Client: The target is the FAD assembly factor SdhE from Pseudomonadota: MDRNRLFWASRRGMLELDLVLLPFLDNIYETLEPEDQQRYVRLMDEQDQDLFAWFMRREDPADPDLLRIVQIIRDNTGLQQ

The starting design is a 76-residue minibinder: SREAEIEYLLRRLLGKMRVLIERLKVAGPKEMEEIVSIVAMYKGLVNTYAIPEIKRIFDKLYPEYLRILARRRAEQ

Predicted starting complex, target first:
């Protein structure tokens, strides 16, 4: 995916999500293995309320590929327990 | 710039923090748990970005939040 398109997909317009996803895209995304980069791209197709619930650790996604990238995001942002 | 955007978003987050503190004063048990989860997320975000003015404001709000939370839990 084009990096500019990925930026706009990551910018959700929801305050909490933007604060999670923007530094992740800036600082961590480029360090990911290609498969995890593709998992991030797939994650951007999900709805804001699902992303929010996952990042707040209220629930886990059922899809194992989404779960993997959600865990990476949690571990690499200020969302630790 | 990206830094200016992040600071803008964090200032909005502090505004929401103040609203959550007011809601906590009267929230039922389920809403109290939701507020606790959201404030934990906010604390993590403020610490991640480490912008001094944002942290100063948060450090004034967080003790007030904790005091109210403790009072509400003692009422239950």
């Amino acid at each position: 995916m084009d990096r500019n398109r990925l930026f706009w997909a990551s910018r959700r317009g929801m305050l909490e999500l933007d604060l999670v996803l923007l530094p992740f895209l800036d600082n961590i995304y480029e360090t990911l293995e290609p498969e995890d980069q593709q998992r991030y791209v797939r994650l951007m197709d999900e709805q804001d309320q699902d992303l929010f619930a996952w990042f707040m650790r209220r629930e886990d996604p059922a899809d194992p590929d989404l779960l993997r990238i959600v865990q990476i995001i949690r571990d690499n942002t200020g969302l630790q327990q | 710039s990206r830094e200016a955007e992040i600071e803008y978003l964090l200032r909005r987050l502090l505004g929401k923090m103040r609203v959550l503190i007011e809601r906590l004063k009267v929230a039922g048990p389920k809403e109290m748990e939701e507020i606790v989860s959201i404030v934990a997320m906010y604390k993590g975000l403020v610490n991640t970005y480490a912008i001094p003015e944002i942290k100063r404001i948060f450090d004034k709000l967080y003790p007030e939040y904790l005091r109210i939370l403790a009072r509400r839990r003692a009422e239950q």

Where do they meet?

Consultant: Binder helices 1 and 2 cover a helical stretch of the target bearing Leu15, Glu16 and Leu19. Helix 2 also reaches the target's Phe52 and Met56, and loops around Arg58 and Gly78. All structures and outcomes here are computed, with no measured affinities behind them.

Client: In the binder, what about glutamate 34 to threonine and serine 37 to aspartate? Glu34 grazes target Arg58, and Ser37 hydrogen-bonds to it.

Consultant: Predicted binding is about the same, so the start stays. Asp37 forms a salt bridge with target Arg58, perhaps just trading one polar contact for another.

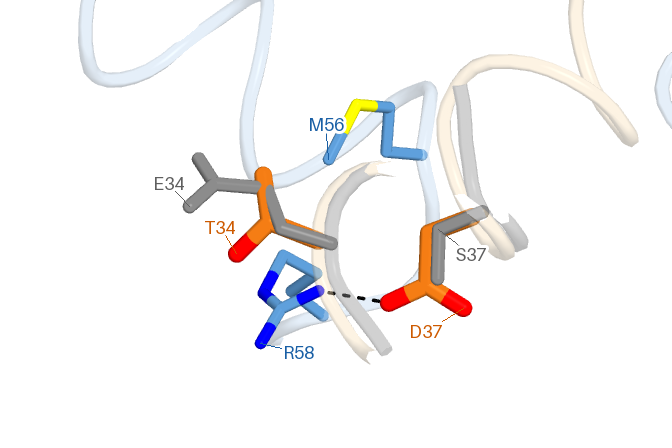
Serine 37 to aspartate and glutamate 34 to threonine (old gray, new orange) near target Met56 and Arg58 (blue). In every panel, a dashed line is a polar contact in that particular model; only those that persist from model to model count as bonds in the text.

Client: On helix 1, glutamate 5 to aspartate and arginine 12 to isoleucine? Glu5 pairs with target Arg11, and Arg12 lies against target Leu15.

Consultant: This is expected to be a far weaker binder. It has no reliable placement, so I can only suggest that both shorter side chains lose reach.

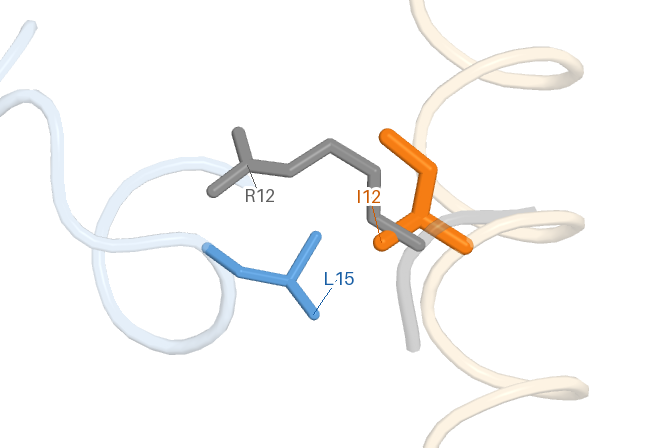
Arginine 12 to isoleucine beside target Leu15.

Client: Glutamate 5 to tryptophan and lysine 16 to histidine? The originals form salt bridges with target Arg11 and Glu16 respectively.

Consultant: Much weaker binding is predicted, with an uncertain pose. Removing two charge pairs at once is a plausible cause.

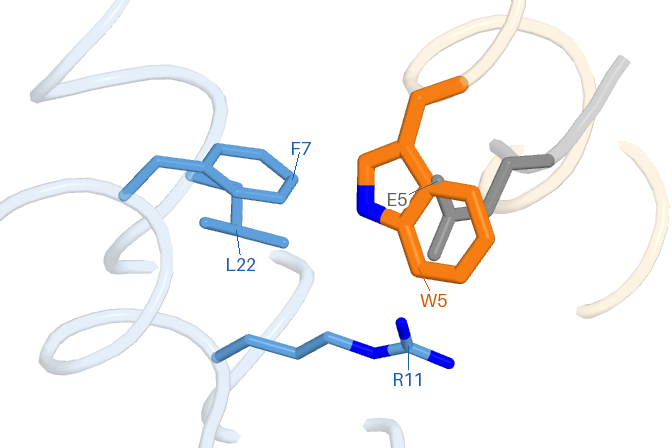
Glutamate 5 to tryptophan near target Phe7, Arg11 and Leu22.

Client: Isoleucine 6 to valine and tyrosine 42 to glutamate? Ile6 touches target Leu19, while Tyr42, on helix 2, hydrogen-bonds to target Glu16.

Consultant: Expect a far weaker binder. No dependable pose emerges, but glutamate would replace a hydrogen-bond donor with a charge that could repel target Glu16.

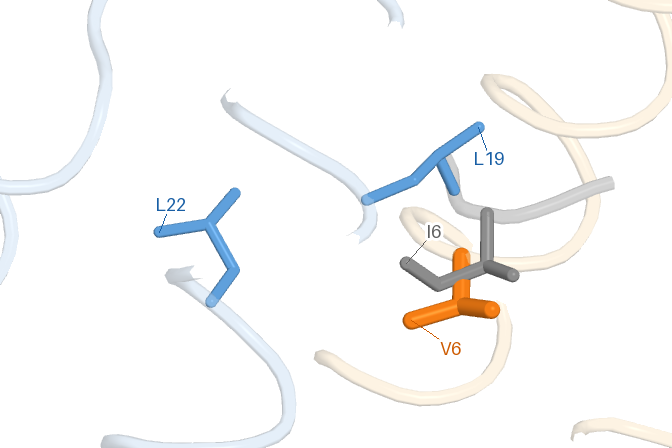
Isoleucine 6 to valine near target Leu19 and Leu22.

Client: Methionine 41 to leucine and glycine 44 to alanine? Met41 sits among target Glu16, Phe52, Met56 and Leu79; Gly44 skims target Gly78.

Consultant: That variant is expected to bind more weakly. Leu41 misses target Phe52, and binder Ser37 loses its hydrogen bond. Branched leucine may fit less well than flexible methionine, though alanine could contribute.

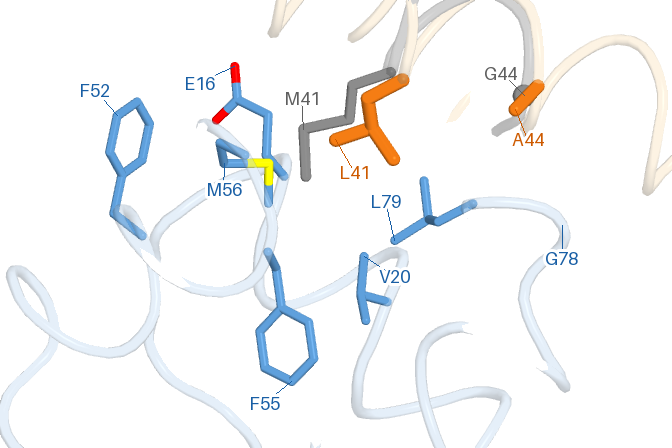
Methionine 41 to leucine and glycine 44 to alanine near target Phe52, Met56 and Gly78.

Client: Lysine 16 to isoleucine alone? Lys16 rests on target Leu15 and pairs with target Glu16.

Consultant: Predicted binding falls sharply, and the pose is unresolved. Isoleucine offers hydrocarbon but no charge, which suggests that the salt bridge matters.

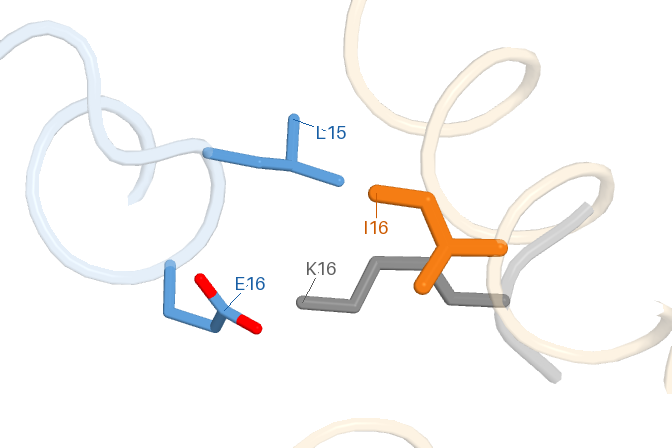
Lysine 16 to isoleucine beside target Leu15 and Glu16.

Client: Leucine 13 to tyrosine and glycine 44 to arginine? Leu13 contacts target Leu15 and Leu19; Gly44 hardly meets the target.

Consultant: A weaker binder is expected, with no trustworthy pose. Either larger side chain might crowd the interface.

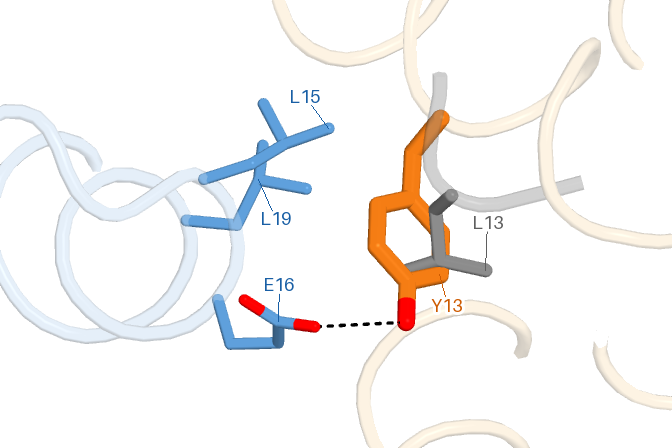
Leucine 13 to tyrosine near target Leu15, Glu16 and Leu19.

Client: On helix 2, isoleucine 38 to leucine and threonine 48 to phenylalanine? Ile38 touches target Met56; Thr48 hydrogen-bonds to the backbone of target Gly78.

Consultant: This is expected to be a stronger binder and becomes the best design so far. Leu38 reaches target Glu16 and Phe52 as well as Met56, while Phe48 gives up the hydrogen bond and lies against target Thr77 and Gly78. Broader packing probably helps, but neither change is isolated.

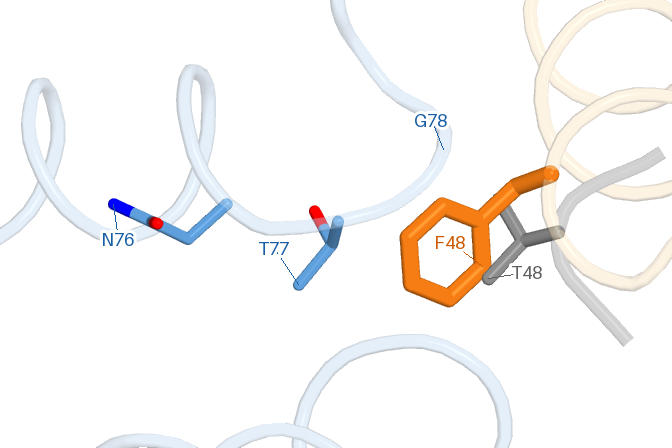
Threonine 48 to phenylalanine beside target Asn76, Thr77 and Gly78.

Client: From there, leucine 10 to tyrosine and leucine 13 to lysine? Both leucines meet target Leu19.

Consultant: The prediction is a far weaker binder without a settled pose. Added bulk and charge probably disrupt the nonpolar cover over target Leu19.

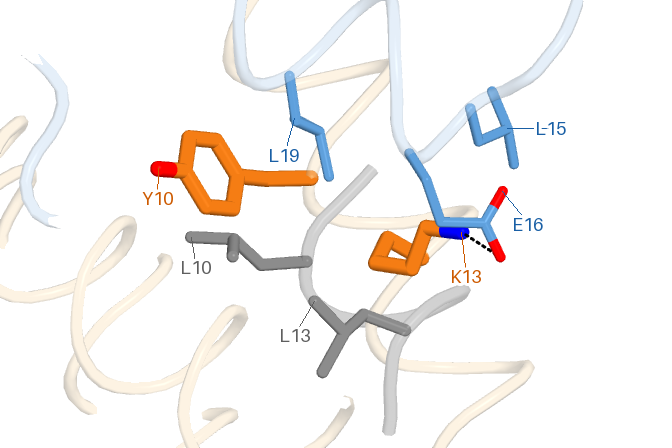
Leucine 13 to lysine and leucine 10 to tyrosine near target Leu15, Glu16 and Leu19.

Client: Leucine 38 to phenylalanine and leucine 45 to glutamine? Leu38 nestles against target Glu16, Phe52 and Met56, and Leu45 against target Leu19.

Consultant: Binding is expected to be much weaker, and the placement is uncertain. The ring may be too large, or glutamine too polar for its neighbor.

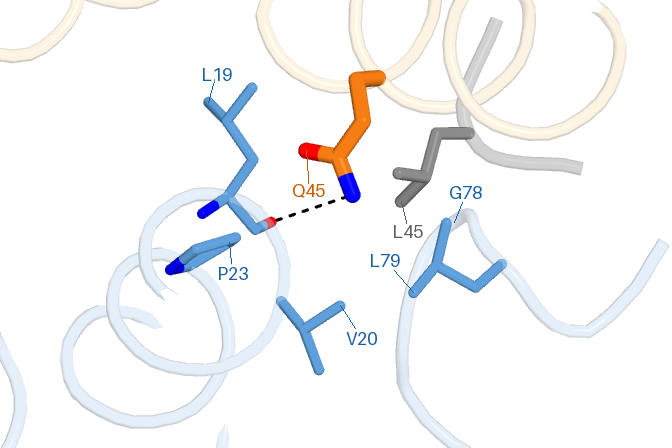
Leucine 45 to glutamine near target Leu19, Val20 and Leu79.

Client: Glutamate 5 to aspartate and leucine 9 to tyrosine? Here Glu5 only brushes target Arg11 and Leu22; Leu9 contacts target Leu15 and Leu19.

Consultant: Expect a weaker binder. Asp5 makes no lasting contact, while Tyr9 keeps both partners. Lost reach or extra bulk could be responsible; the contacts don't settle which.

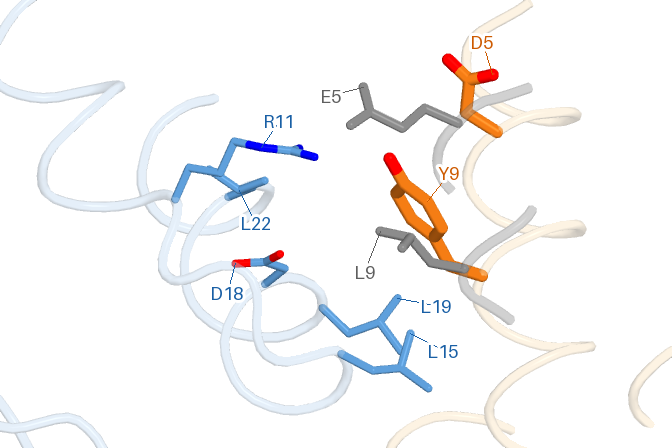
Leucine 9 to tyrosine and glutamate 5 to aspartate near target Arg11, Leu15 and Leu19.

Client: Tyrosine 49 to histidine, on helix 2? Tyr49 touches target Leu19 and Pro23 and hydrogen-bonds to that leucine's backbone.

Consultant: Stronger binding is predicted, so the change is kept. His49 retains the hydrogen bond and the Pro23 contact, while binder Ile6 gains target Pro23 and binder Phe48 gains target Asn76. The smaller ring may let both helices settle closer.

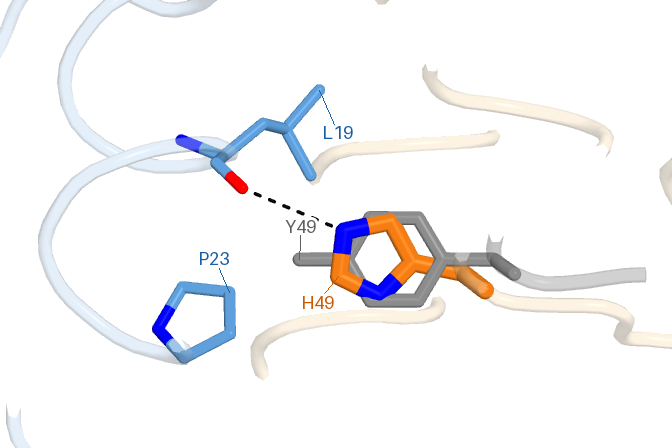
Tyrosine 49 to histidine beside target Leu19 and Pro23.

Client: Leucine 9 to lysine and phenylalanine 48 to threonine? Leu9 now meets target Leu15, Asp18 and Leu19; Phe48 spans target Asn76 to Gly78.

Consultant: This variant is expected to be a weaker binder. Lys9 gains a salt bridge to target Asp18 but approaches the target's positive Arg11. Thr48 hydrogen-bonds to the backbone of target Thr77 but covers less loop. Repulsion or lost packing may outweigh the new bonds.

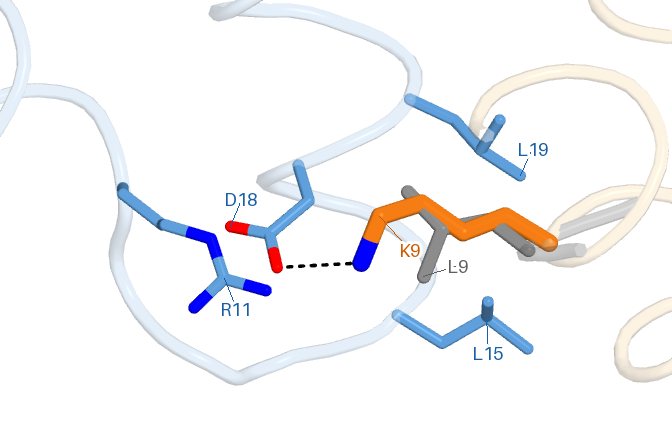
Leucine 9 to lysine near target Arg11, Leu15, Asp18 and Leu19.

Client: Glutamate 3 to lysine? Glu3, on helix 1, has no consistent target partner.

Consultant: Expected binding is essentially unchanged, and Glu3 stays. Lysine finds no partner either, which probably explains why reversing the charge matters little.

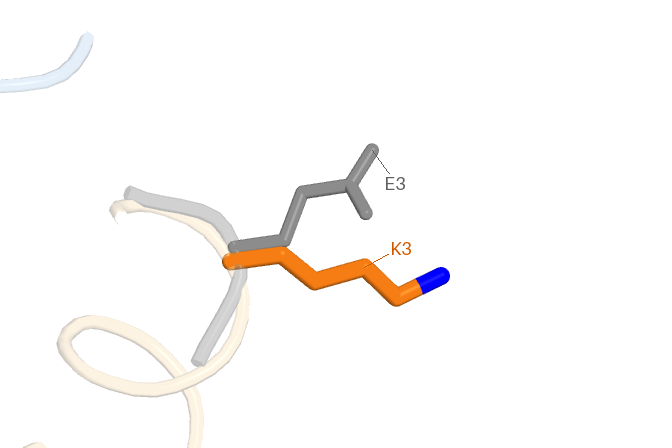
Glutamate 3 to lysine, with no target residue close enough to draw.

Client: Arginine 23 to lysine and glutamate 34 to isoleucine? Arg23, on helix 1, makes no regular target contact; Glu34 grazes target Arg58.

Consultant: A stronger binder is expected, and both join the best design so far. Neither residue gains contacts, but binder Ser37 now leans on target Arg58, and binder Leu45 on target Leu79. A subtle shift may help, though the cause is unclear.

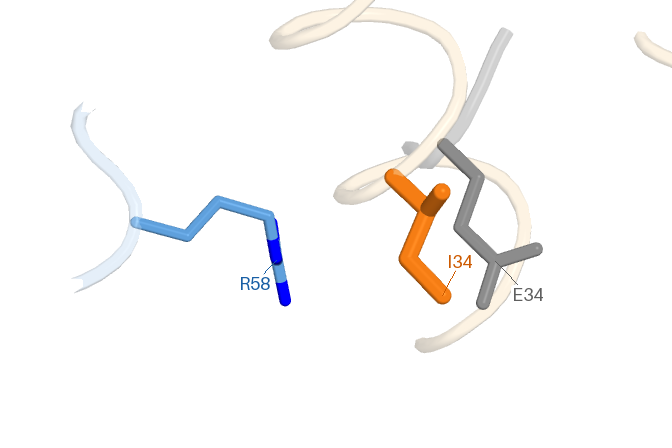
Glutamate 34 to isoleucine beside target Arg58.

Client: Arginine 2 to proline and histidine 49 to arginine? Arg2 forms a salt bridge with target Asp26; His49 bonds to the backbone of target Leu19.

Consultant: Predicted binding weakens. Pro2 loses touch with the target, and Arg49 merely brushes target Pro23. Losing either polar link could explain it.

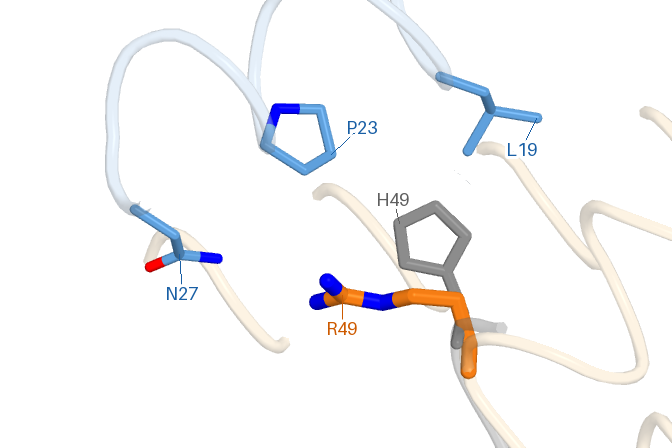
Histidine 49 to arginine near target Leu19, Pro23 and Asn27.

Client: Glutamate 33 to leucine and tyrosine 42 to glutamine? Glu33's backbone hydrogen-bonds to target Arg58; Tyr42 both covers and bonds to target Glu16.

Consultant: It is expected to be a far weaker binder, with no reliable pose. Both Tyr42 replacements accompany large predicted losses, hinting that its ring and hydroxyl matter, though neither comes alone.

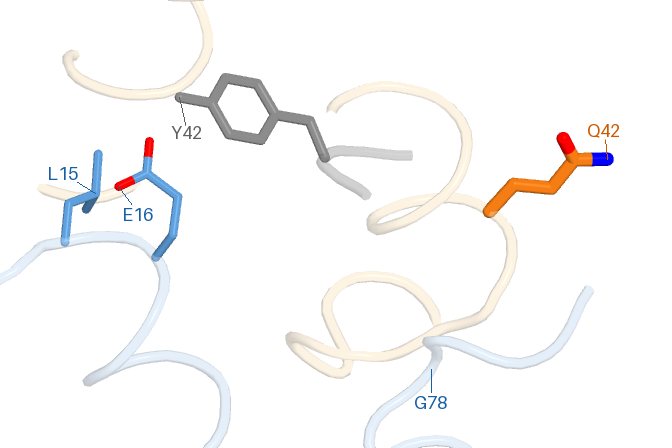
Tyrosine 42 to glutamine, laid onto the earlier design's pose, near target Leu15, Glu16 and Gly78.

Client: Leucine 9 to isoleucine and glutamate 33 to aspartate? Leu9 touches target Leu15, Asp18 and Leu19; Glu33 has that backbone bond.

Consultant: Much weaker binding is expected. Ile9 misses target Asp18, and Asp33 loses the bond to target Arg58. Both replacements favor helices less, which might disturb the fit.

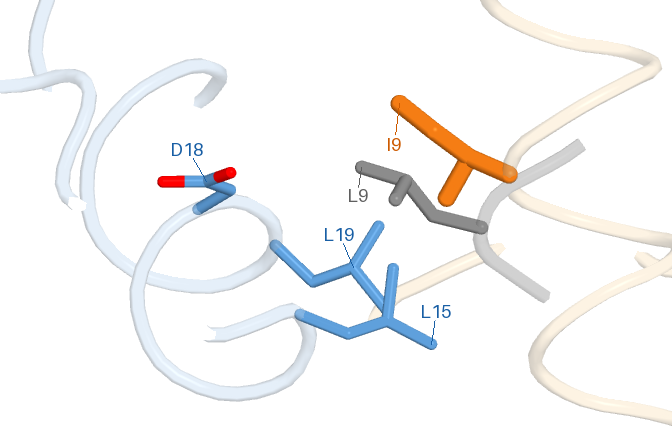
Leucine 9 to isoleucine beside target Leu15, Asp18 and Leu19.

Client: Leucine 38 to arginine and methionine 41 to leucine? Both originals contact target Glu16 and Met56.

Consultant: Expect a far weaker binder. Arg38 only skims target Glu16 and Phe52, Leu41 keeps just target Met56, and the hydrogen bonds to target Arg58 disappear. A charge probably suits this largely nonpolar patch poorly, and Leu41 may share the blame.

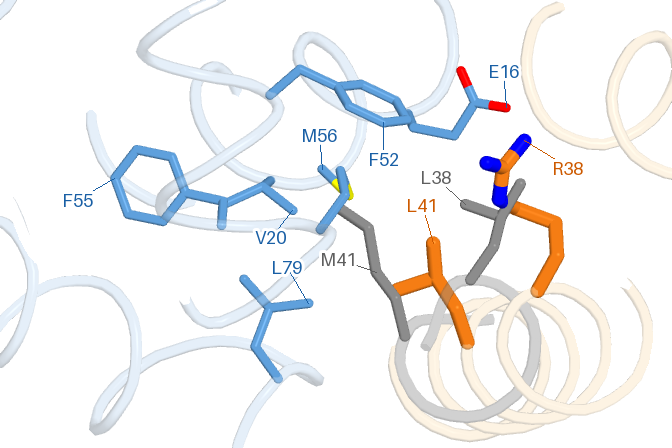
Methionine 41 to leucine and leucine 38 to arginine near target Glu16, Phe52 and Met56.

Client: Which design comes out best overall?

Consultant: The one carrying Lys23, Ile34, Leu38, Phe48 and His49: SREAEIEYLLRRLLGKMRVLIEKLKVAGPKEMEIIVSLVAMYKGLVNFHAIPEIKRIFDKLYPEYLRILARRRAEQ

It is expected to be a far stronger binder than the start, and its interface is confidently modelled.

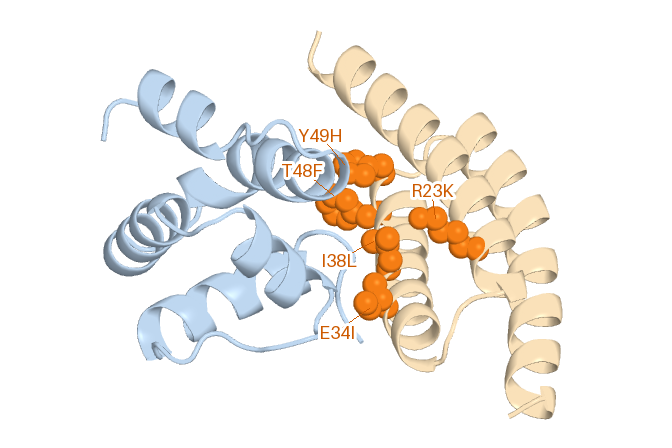
The final complex, target pale blue and binder pale orange, with side chains that differ from the start as orange spheres.

Client: So what does this target want from a binder?

Consultant: The predictions favor nonpolar cover over target Leu15 and Leu19, supplied by binder Ile6, Leu9, Leu10, Leu13 and Leu45. Target Glu16 suits a positive partner and a hydrogen-bond donor, binder Lys16 and Tyr42. Binder Leu38 and flexible Met41 fit the patch around target Phe52 and Met56.

At the edges, they favor a compact hydrogen-bonding ring at binder position 49 and, less certainly, an aromatic at 48. Binder Arg2 and Glu5 complement target Asp26 and Arg11, while binder Ser37 and the Glu33 backbone hold target Arg58.

They argue against removing the charge of binder Lys16, putting charges or larger rings in place of the interface leucines, and shortening Tyr42. Most of that evidence comes from paired changes, so individual blame is tentative. Even a swap between leucine and isoleucine can alter the modelled contacts, and an extra salt bridge need not improve predicted binding.